# Recognition of FosB by an antibody Fv

The starting design is an antibody Fv modelled against two helical stretches, and the loops that follow them, in the metallothiol transferase FosB of Shouchella clausii.

Target sequence: MVNGINHMTFSVSNMDKAVSFYKHVFMEAPLVLGEKTAYFTIGGTWLALNLQPDIDRKEIRQSYTHIAFSIEESQLDAFYTRLLEAGADILPGRKRQVETEGKSIYFRDPDGHLLEVHTGTLAERLAHYEKTAPDMLVNIDEQNKK

Starting design: VH: QVQLQESGPGLVKPSETLSLTCTVSGFSVSDYDWHWVRQAPGKGLEWLGVIYDNGKTNYNTPFTSRLTISVDTSKNQFSLKLSSVTAADTAVYYCARFSEVSRHHWGQGTLVTVSS VL: EIVLTQSPDFQSVTPKEKVTITCRASQSVNGNLHWYQQKPDQSPKLLIKHAKMLLSGIPSRFSGSGSGTDFTLTINSLEAEDAATYYCQQDFSFKITFGQGTKLEIK

The predicted pose of the binder on its target:
């Protein structure tokens, strides 16, 4: 049936700024590069940037809708440093201290698209829930949380 | 038409501060990232640093303690200050805008000589 | 720091011949390697972005190849106006570096 994500497309207001962000933050070179279109491979997935200079970005800058990319924990500090060097909008307080649940960095691209890098996997999350709740697909923890 | 033009003293004494200004026309200085690159006589190109459109800076490692890049939006200019200069800082200094999707824009360059 | 080493440092060439200039990076820059031409008393001019992408207005006799650490600028059928110094440049890291340059002269 469906075999995976073929590509992601982001609408960008300034192609120069967007290409610079994705190329430097993710350490990739564009595969296609033009004034209206750019293609990257990010983590093995096709990312397309398409120019739309005249649309409102208020809703996207508010939205919790996001893409999460996998990253090894050993690379988190270097990635955070790259985000700082890029002047990225890093969300405060998102760096977690709980090692068993995975760690994340949340940030926005120049057009407000919410992005995440995350160290955990679904399998790890399910294994954790199986151990800590009799029904790992049920929210059992709200009654017993301290 | 886009134009970048360096200005400042052509002669600076050792131990003093080298100060240059790049005047930008055709673009707003607040909309782009701006670079300084230098070239000692007979030598290659050396990137000094960048100021991003959000005001943050990134400097080449040898210069982190001596270099300041800043923007003056009211004059549509950005500037370089390099403290504690020596003869090794004698070079042609270029201001530049690097574009990802089109050509780059460079100033003509200005020679700064460090001599007593 | 990513060091770019060009070869050769200098080459005297005959018009119409093929010229090859190499750039080796001290670590992978993927495809974030660019080529510039600089003529005497002029600012640098960008020829090729991202190893292989020829800019509009640059003659088709210029081409680029390579990825990772080993990159090549090729001039097929050299012309007199191609006498210049050529630089590679990386921006894979936020701290930009240039190669030391390759000077081409016409024989």
């Amino acid at each position: 049936m469906v075999n995976g994500i073929n590509h992601m497309t982001f609408s960008v207001s300034n192609m120069d700024k967007a290409v610079s962000f994705y190329k430097h933050v993710f350490m990739e070179a564009p595969l296609v590069l033009g004034e209206k279109t750019a293609y990257f491979t990010i983590g093995g997935t096709w990312l397309a940037l398409n120019l739309q200079p005249d649309i409102d970005r208020k809703e996207i800058r508010q939205s919790y809708t996001h893409i999460a990319f996998s990253i090894e924990e050993s690379q988190l500090d270097a990635f955070y440093t790259r985000l700082l060097e890029a002047g990225a909008d890093i969300l405060p307080g998102r760096k977690r201290q709980v090692e068993t649940e995975g760690k994340s960095i949340y940030f926005r691209d120049p057009d407000g698209h919410l992005l995440e890098v995350h160290t955990g996997t679904l399998a790890e999350r399910l294994a954790h829930y199986e151990k800590t709740a009799p029904d790992m697909l049920v929210n059992i923890d709200e009654q017993n949380k301290k | 038409q886009v134009q970048l033009q360096e200005s400042g003293p052509g002669l600076v004494k050792p131990s003093e501060t080298l100060s240059l200004t790049c005047t930008v026309s055709g673009f707003s200085v607040s909309d782009y990232d701006w670079h300084w690159v230098r070239q000692a006589p007979g030598k290659g190109l050396e990137w000094l640093g960048v100021i991003y459109d959000n005001g943050k800076t990134n400097y080449n490692t040898p210069f982190t303690s001596r270099l300041t890049i800043s923007v003056d939006t009211s004059k549509n200019q950005f500037s370089l200050k390099l403290s504690s200069v020596t003869a090794a800082d004698t070079a042609v200094y270029y201001c530049a805008r690097f574009s990802e999707v089109s050509r780059h824009h460079w100033g003509q360059g200005t020679l700064v000589t460090v001599s007593s | 720091e990513i060091v770019l080493t060009q070869s050769p440092d200098f080459q005297s060439v005959t018009p119409k011949e093929k010229v090859t200039i190499t750039c080796r990076a001290s670590q992978s820059v993927n495809g974030n390697l660019h080529w510039y031409q600089q003529k005497p008393d002029q600012s640098p001019k960008l020829l090729i972005k991202h190893a292989k992408m020829l800019l509009s207005g640059i003659p088709s006799r210029f081409s680029g190849s390579g990825s990772g650490t080993d990159f090549t600028l090729t001039i097929n059928s050299l012309e007199a106006e191609d006498a210049a110094t050529y630089y590679c440049q990386q921006d894979f890291s936020f701290k930009i570096t240039f190669g030391q340059g390759t000077k081409l002269e016409i024989k």

Binder residues carry the prefix H: for the heavy chain or L: for the light chain, and target residues have no prefix. Numbering is sequential along each chain and follows no antibody scheme. All structures and effects on binding are computed, not measured.

The heavy chain faces the first of these helices. H:D33 and H:D53 form salt bridges with K17, H:R97 and H:S99 engage D16, and H:E100 lies along the helix to pair with K23. From the light chain, L:D91 also pairs with K23, while CDR-L1 meets the loop around M27 and E28. L:F94 rests between H24 and the second helix, which carries R82, E85 and A86.

Each mutant is made from the best design so far and compared with it.

## L:N30K

With L:N30K in CDR-L1, binding to the target is expected to increase relative to the starting design. The asparagine makes only a hydrogen bond to the backbone of M27. Lysine keeps that bond, adds a salt bridge with E28 and lies against A29. A longer, positive side chain probably suits this loop because it can reach both the backbone and the acid. Nearby, L:D91 and L:F92 gain contacts with K23. The mutation is carried forward.

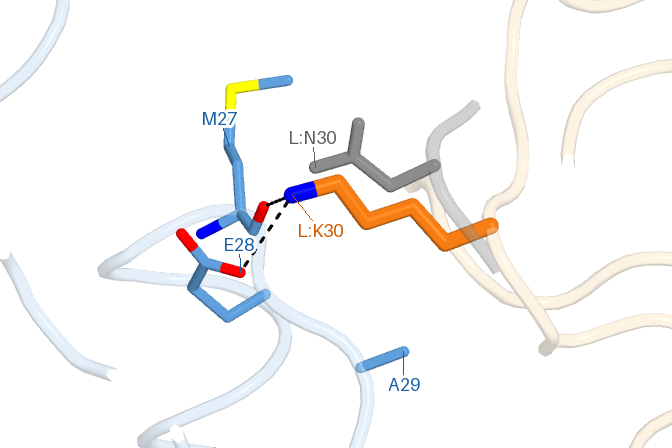
L:N30K with target M27, E28 and A29, showing the old side chain in gray, the new one in orange and target residues in blue. Each close-up shows one of several predicted models, with close polar atoms joined by dashes; the discussion ignores those that don't recur across predictions.

## L:F94L

As a result of L:F94L in CDR-L3, predicted affinity is gained. Leucine retains the packing against H24, E85 and A86 but gives up R82, and its neighbour L:K95 acquires a salt bridge with E85. The aromatic ring is evidently dispensable, and a smaller hydrophobic group may let the loop settle more comfortably against the helices. The mutation joins L:N30K in the best design so far.

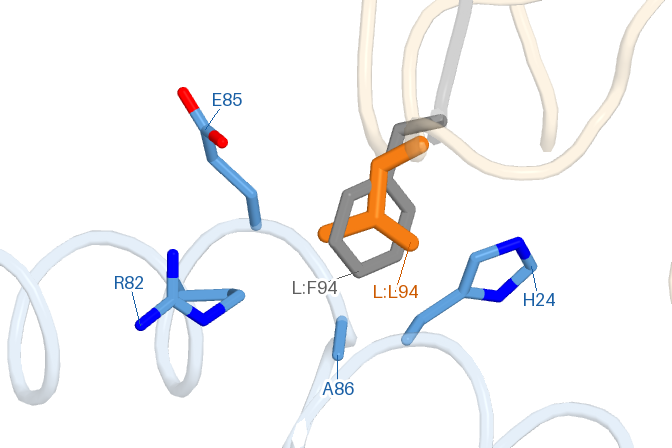
L:F94L with target H24, R82, E85 and A86.

## H:N54L

When H:N54L is applied in CDR-H2, predicted binding stays about the same. The asparagine hydrogen-bonds to the backbone of G87, whereas leucine finds no lasting partner. The bridge from L:K95 to E85 also disappears, but the backbones of H:S30 and H:D31 gain hydrogen bonds to K17 and N14, respectively. These gains may offset the losses. The mutation is not kept.

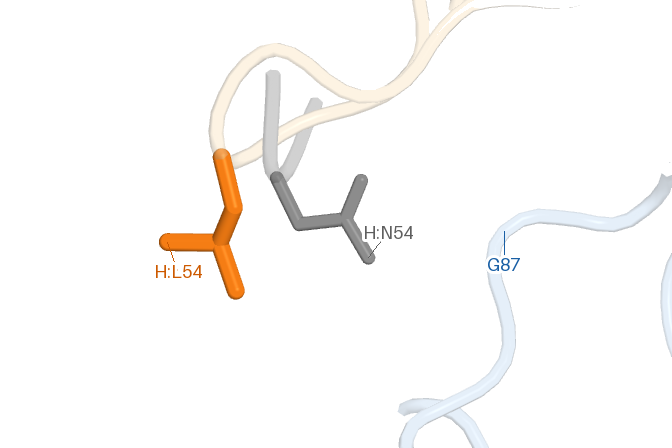
H:N54L beside target G87.

## L:K95L

Under L:K95L in CDR-L3, computed affinity moves downward. Leucine cannot replace the lysine's salt bridge with E85 and makes no persistent contact of its own. H:V101 also loses touch with M15, and L:F92 with E28. The bridge alone is an incomplete explanation, since the preceding mutant loses it without penalty. The lysine may also help through its overall charge or by supporting the loop's shape, and it is retained.

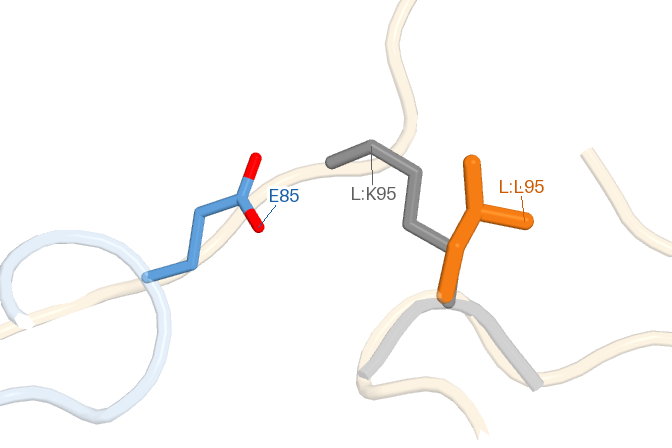
L:K95L beside target E85.

## H:Y52V

The CDR-H2 mutant H:Y52V is classed by prediction as probably affinity-reducing. Tyrosine lies across E85, A86 and G87, where the second helix gives way to a loop, and hydrogen-bonds to the backbone of E85. Valine touches only A86, and H:K56 loses its bond to the backbone of A88. The short, nonpolar side chain seems unable to cover this surface, although new CDR-H1 contacts with N14, D16 and K17 may soften the loss. The tyrosine stays.

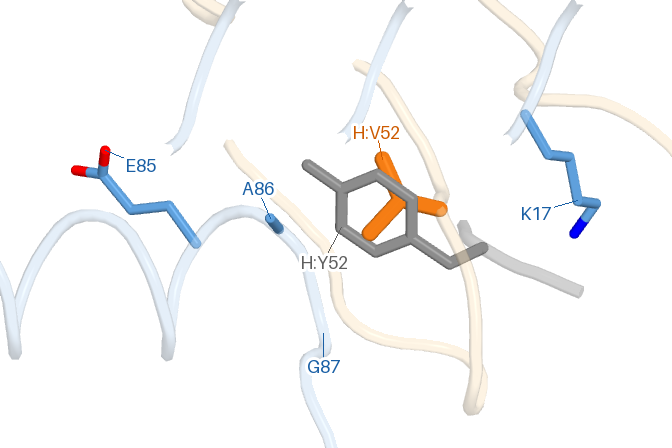
H:Y52V with target K17, E85, A86 and G87.

## L:N32F

As a variant of the best design so far, L:N32F in CDR-L1 is predicted to be about as effective a binder. The asparagine touches K23 and hydrogen-bonds to it. Phenylalanine loses that bond but spreads over K23, H24, M27, E28 and A29, while L:H50 picks up a hydrogen bond to K23. Broader coverage brings no net benefit, perhaps because it comes at the price of a polar partner for the lysine at this position. The mutation is set aside.

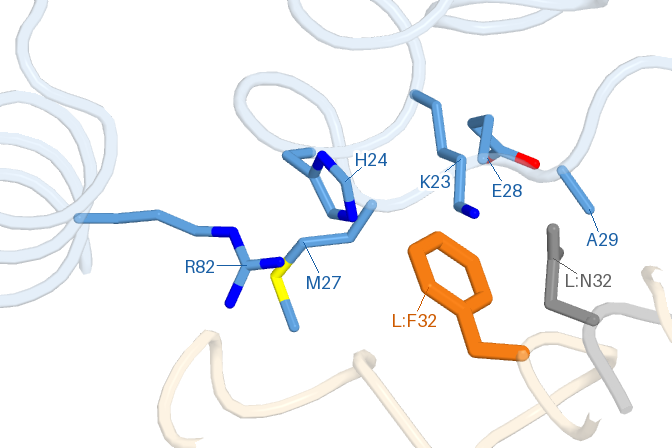
L:N32F among target K23, H24, M27, E28, A29 and R82.

## H:S99R

With H:S99R in CDR-H3, binding is expected to decrease. The serine's hydrogen bond to D16 becomes a salt bridge with added packing, which looks favorable in isolation. However, H:Y52 loses its packing against E85, A86 and G87. A plausible reading is that making room for arginine shifts the heavy chain and costs more than the charge pair returns. The serine is retained.

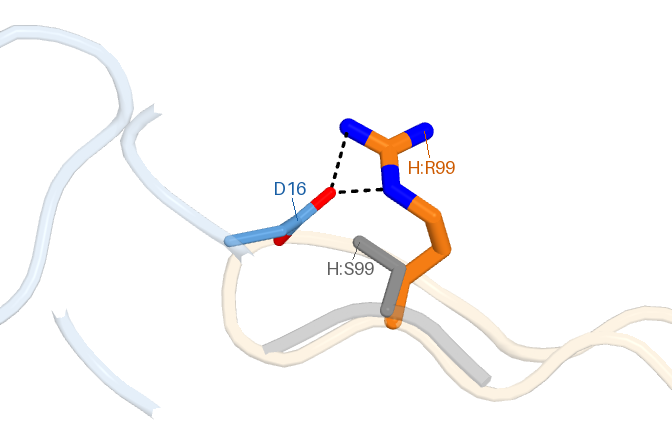
H:S99R beside target D16.

## H:E100D

As a result of H:E100D in CDR-H3, predicted affinity is neither gained nor lost. Aspartate preserves the salt bridge with K23 and the hydrogen bond from its own backbone to D16. Shorter by a methylene group, it still rests against V19 but no longer against D16 or S20. H:V101 now touches D16, which may compensate. The full reach of glutamate appears unnecessary, but the mutation offers no advantage and is not kept.

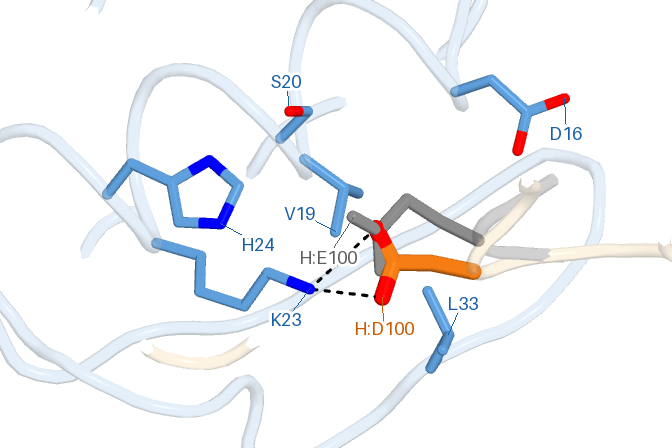
H:E100D with target D16, V19, S20, K23, H24 and L33.

## H:D53L

When H:D53L is applied in CDR-H2, binding is expected to persist essentially unchanged. Leucine lies against K17 as the aspartate does, but cannot form its salt bridge. That charge pair appears to contribute little, as can happen when the attraction only just repays the cost of displacing water from the charges. The design keeps its aspartate.

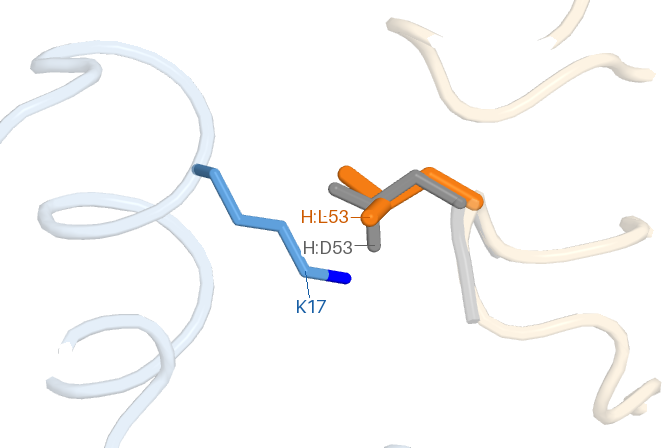
H:D53L beside target K17.

## L:H50F

Under L:H50F in CDR-L2, modelled affinity moves downward. Histidine touches the target's strand residue L33, and phenylalanine extends this contact to K23 and P30. Across the interface, however, H:Y52 loses its hydrogen bond to the backbone of E85 and its packing against E85 and A86. The larger, nonpolar ring may improve the local fit by tilting the Fv away from the second helix. The histidine remains.

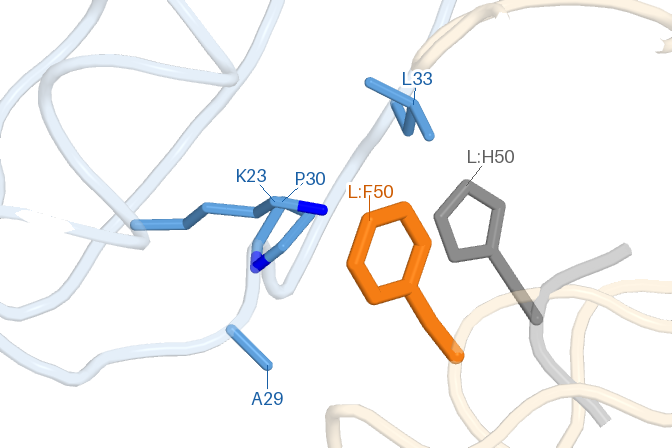
L:H50F with target K23, A29, P30 and L33.

## H:Y52T

The CDR-H2 mutant H:Y52T is classed by prediction as affinity-reducing. Threonine holds none of the tyrosine's contacts with E85, A86 and G87. Its neighbours let go as well: H:N54 and H:K56 lose their bonds to the target backbone, and H:N58 leaves E85. Taken with the valine mutant, this suggests that the position needs the reach and flat surface of the ring, and that a hydroxyl on a short side chain is no substitute. The tyrosine is kept.

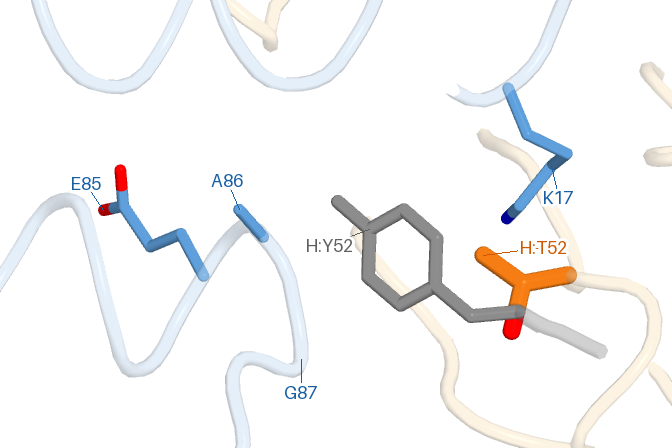
H:Y52T with target K17, E85, A86 and G87.

## L:F92Q

As a variant of the best design so far, L:F92Q in CDR-L3 is predicted to be a weaker binder. Phenylalanine spans K23, M27 and E28. Glutamine contacts only M27, though it adds a hydrogen bond to that residue's backbone. The bonds from L:N32 to K23 and from the H:V101 backbone to D16 are also lost. The new polar contact apparently does not repay the loss of a broad hydrophobic face, and the mutation is dropped.

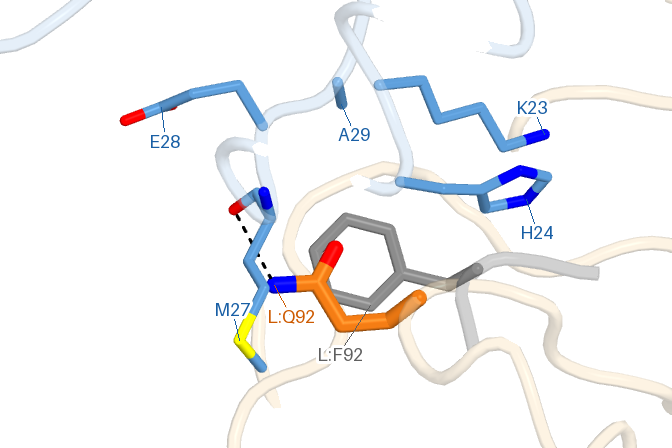
L:F92Q with target K23, H24, M27, E28 and A29.

## H:E100H

With H:E100H in CDR-H3, binding is expected to decrease sharply. Histidine keeps the backbone bond to D16 and the packing along the helix, and exchanges the salt bridge with K23 for hydrogen bonds to S20 and K23. These local contacts do not explain so large a fall. More suggestive is that H:Y52 loses its hold on E85 and A86, so the histidine's polar contacts may favor a pose that suits CDR-H2 poorly. The glutamate stays.

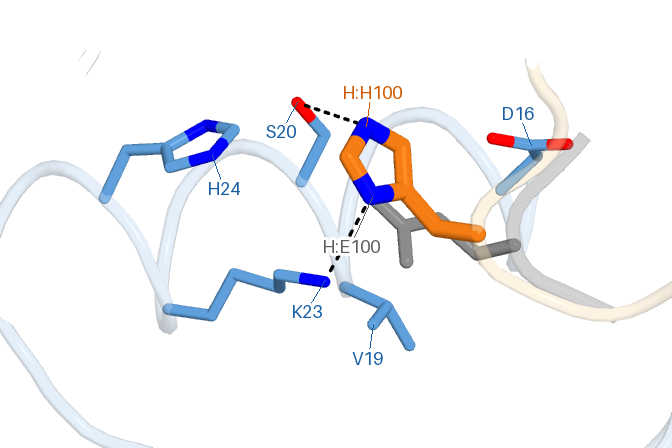
H:E100H with target D16, V19, S20, K23 and H24.

## L:F92I

As a result of L:F92I in CDR-L3, predicted affinity is reduced. Isoleucine maintains contact with M27 and E28 but does not reach K23. In the heavy chain, H:Y52 parts from A86 and G87, and H:K56 loses its bond to A88. Hydrophobicity alone thus seems insufficient. Both glutamine and isoleucine miss K23, which points to the size and shape of the ring as the useful features. The phenylalanine is retained.

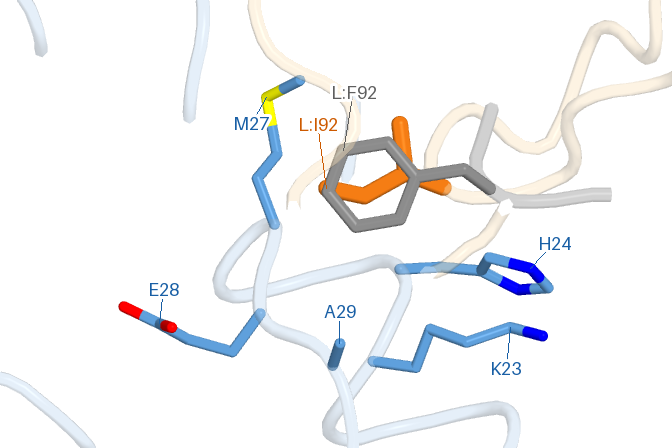
L:F92I with target K23, H24, M27, E28 and A29.

## H:S99F

When H:S99F is applied in CDR-H3, binding is predicted to weaken. Phenylalanine lies against D16 but cannot replace the serine's hydrogen bond, and H:R97 loses its salt bridge to the same residue. The target carboxylate therefore trades polar partners for a nonpolar neighbour. Together with the arginine mutant, this suggests a site suited to a small hydrogen-bonding side chain. The serine remains.

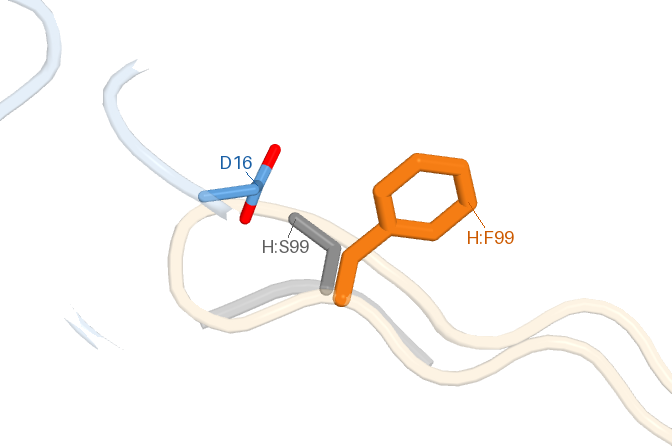
H:S99F beside target D16.

## L:N32Q

Under L:N32Q in CDR-L1, computed affinity moves upward. Glutamine preserves the hydrogen bond and packing with K23, and its extra methylene brings it against A29. The gain comes even though L:H50 leaves target L33 and L:K95 loses its bridge with E85. Unlike phenylalanine at this position, glutamine extends the contact while keeping an amide for the lysine, which may account for the difference. The mutation is carried forward with L:N30K and L:F94L.

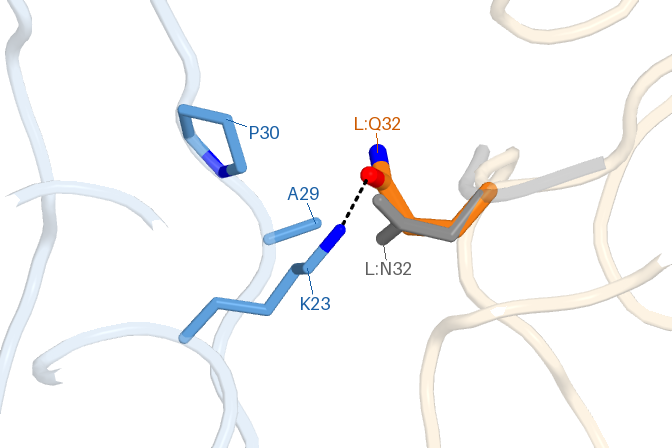
L:N32Q with target K23, A29 and P30.

## H:E100F

The CDR-H3 mutant H:E100F is classed by prediction as affinity-neutral. Phenylalanine forfeits the salt bridge but keeps the backbone bond to D16 and covers D16, V19, S20 and K23. An acid is therefore not essential here, at least with L:Q32 present, and packing may stand in for it. H:Y52 also keeps its contacts, in contrast to the histidine mutant. With no gain to offer, the mutation is not adopted.

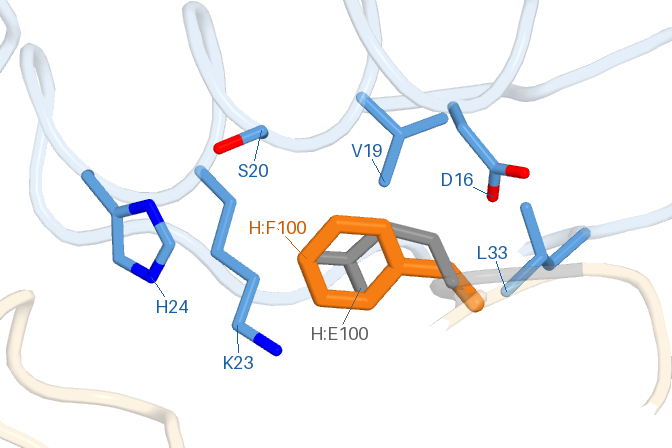
H:E100F with target D16, V19, S20, K23, H24 and L33.

## L:K30N

As a variant of the best design so far, the CDR-L1 reversion L:K30N is predicted to be a weaker binder. Asparagine only grazes M27, giving up the bond to its backbone, the salt bridge with E28 and the contact with A29. L:Q32 also loses its bond to K23 and its contact with A29. The lysine thus appears to remain useful alongside the later mutations, possibly by steadying the whole loop, and it is kept.

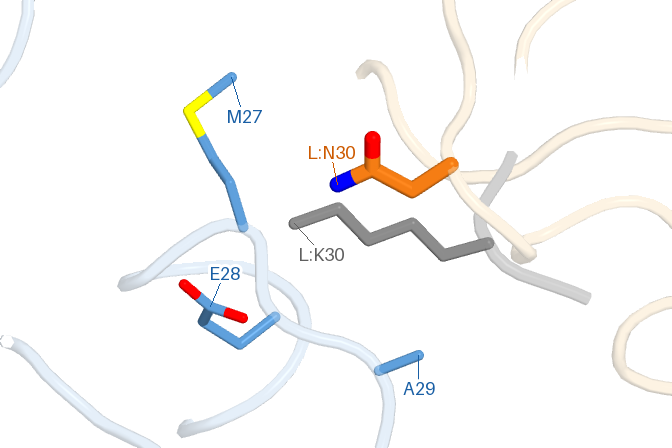
L:K30N with target M27, E28 and A29.

## The resulting design

The best design overall combines L:N30K, L:N32Q and L:F94L with an unchanged heavy chain. It is predicted to bind far better than the starting design, and its interface is modelled with confidence.

Final design: VH: QVQLQESGPGLVKPSETLSLTCTVSGFSVSDYDWHWVRQAPGKGLEWLGVIYDNGKTNYNTPFTSRLTISVDTSKNQFSLKLSSVTAADTAVYYCARFSEVSRHHWGQGTLVTVSS VL: EIVLTQSPDFQSVTPKEKVTITCRASQSVKGQLHWYQQKPDQSPKLLIKHAKMLLSGIPSRFSGSGSGTDFTLTINSLEAEDAATYYCQQDFSLKITFGQGTKLEIK

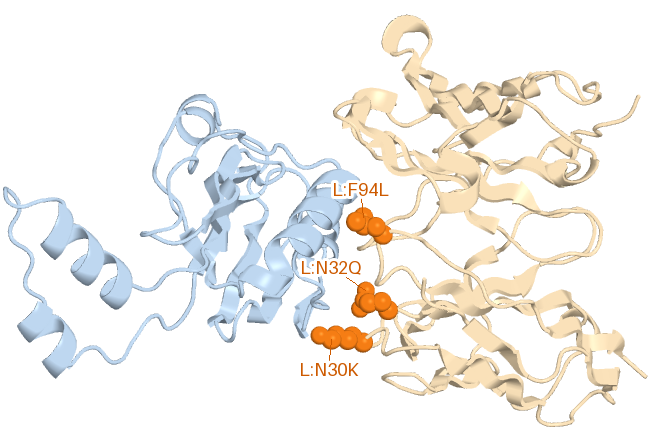
The whole final complex, with the target in pale blue, the binder in pale orange and the side chains that differ from the start as orange spheres.

## What this target wants from a binder

Around K23 and the loop from M27 to A29, the predictions favor polar side chains with enough reach to bond and pack at once. Lysine at L:30 engages E28 and the backbone of M27, and glutamine at L:32 links K23 to A29. Beside them, L:D91 pairs with K23, and L:92 does better with phenylalanine than with glutamine or isoleucine.

At the end of the second helix, the predictions favor tyrosine at H:52, leucine over phenylalanine at L:94, and lysine over leucine at L:95. At D16 they favor a small hydrogen-bond donor at H:99, working alongside H:R97. Positions H:53 and H:54 each tolerate leucine, and H:100 accepts either acid or phenylalanine.

The changes to avoid are short side chains at H:52, bulky ones at H:99, histidine at H:100 and phenylalanine at L:50. Several of these add local contacts while loosening H:Y52 from the stretch between E85 and G87. The predictions favor additions that leave this tyrosine seated and preserve the polar partners of D16.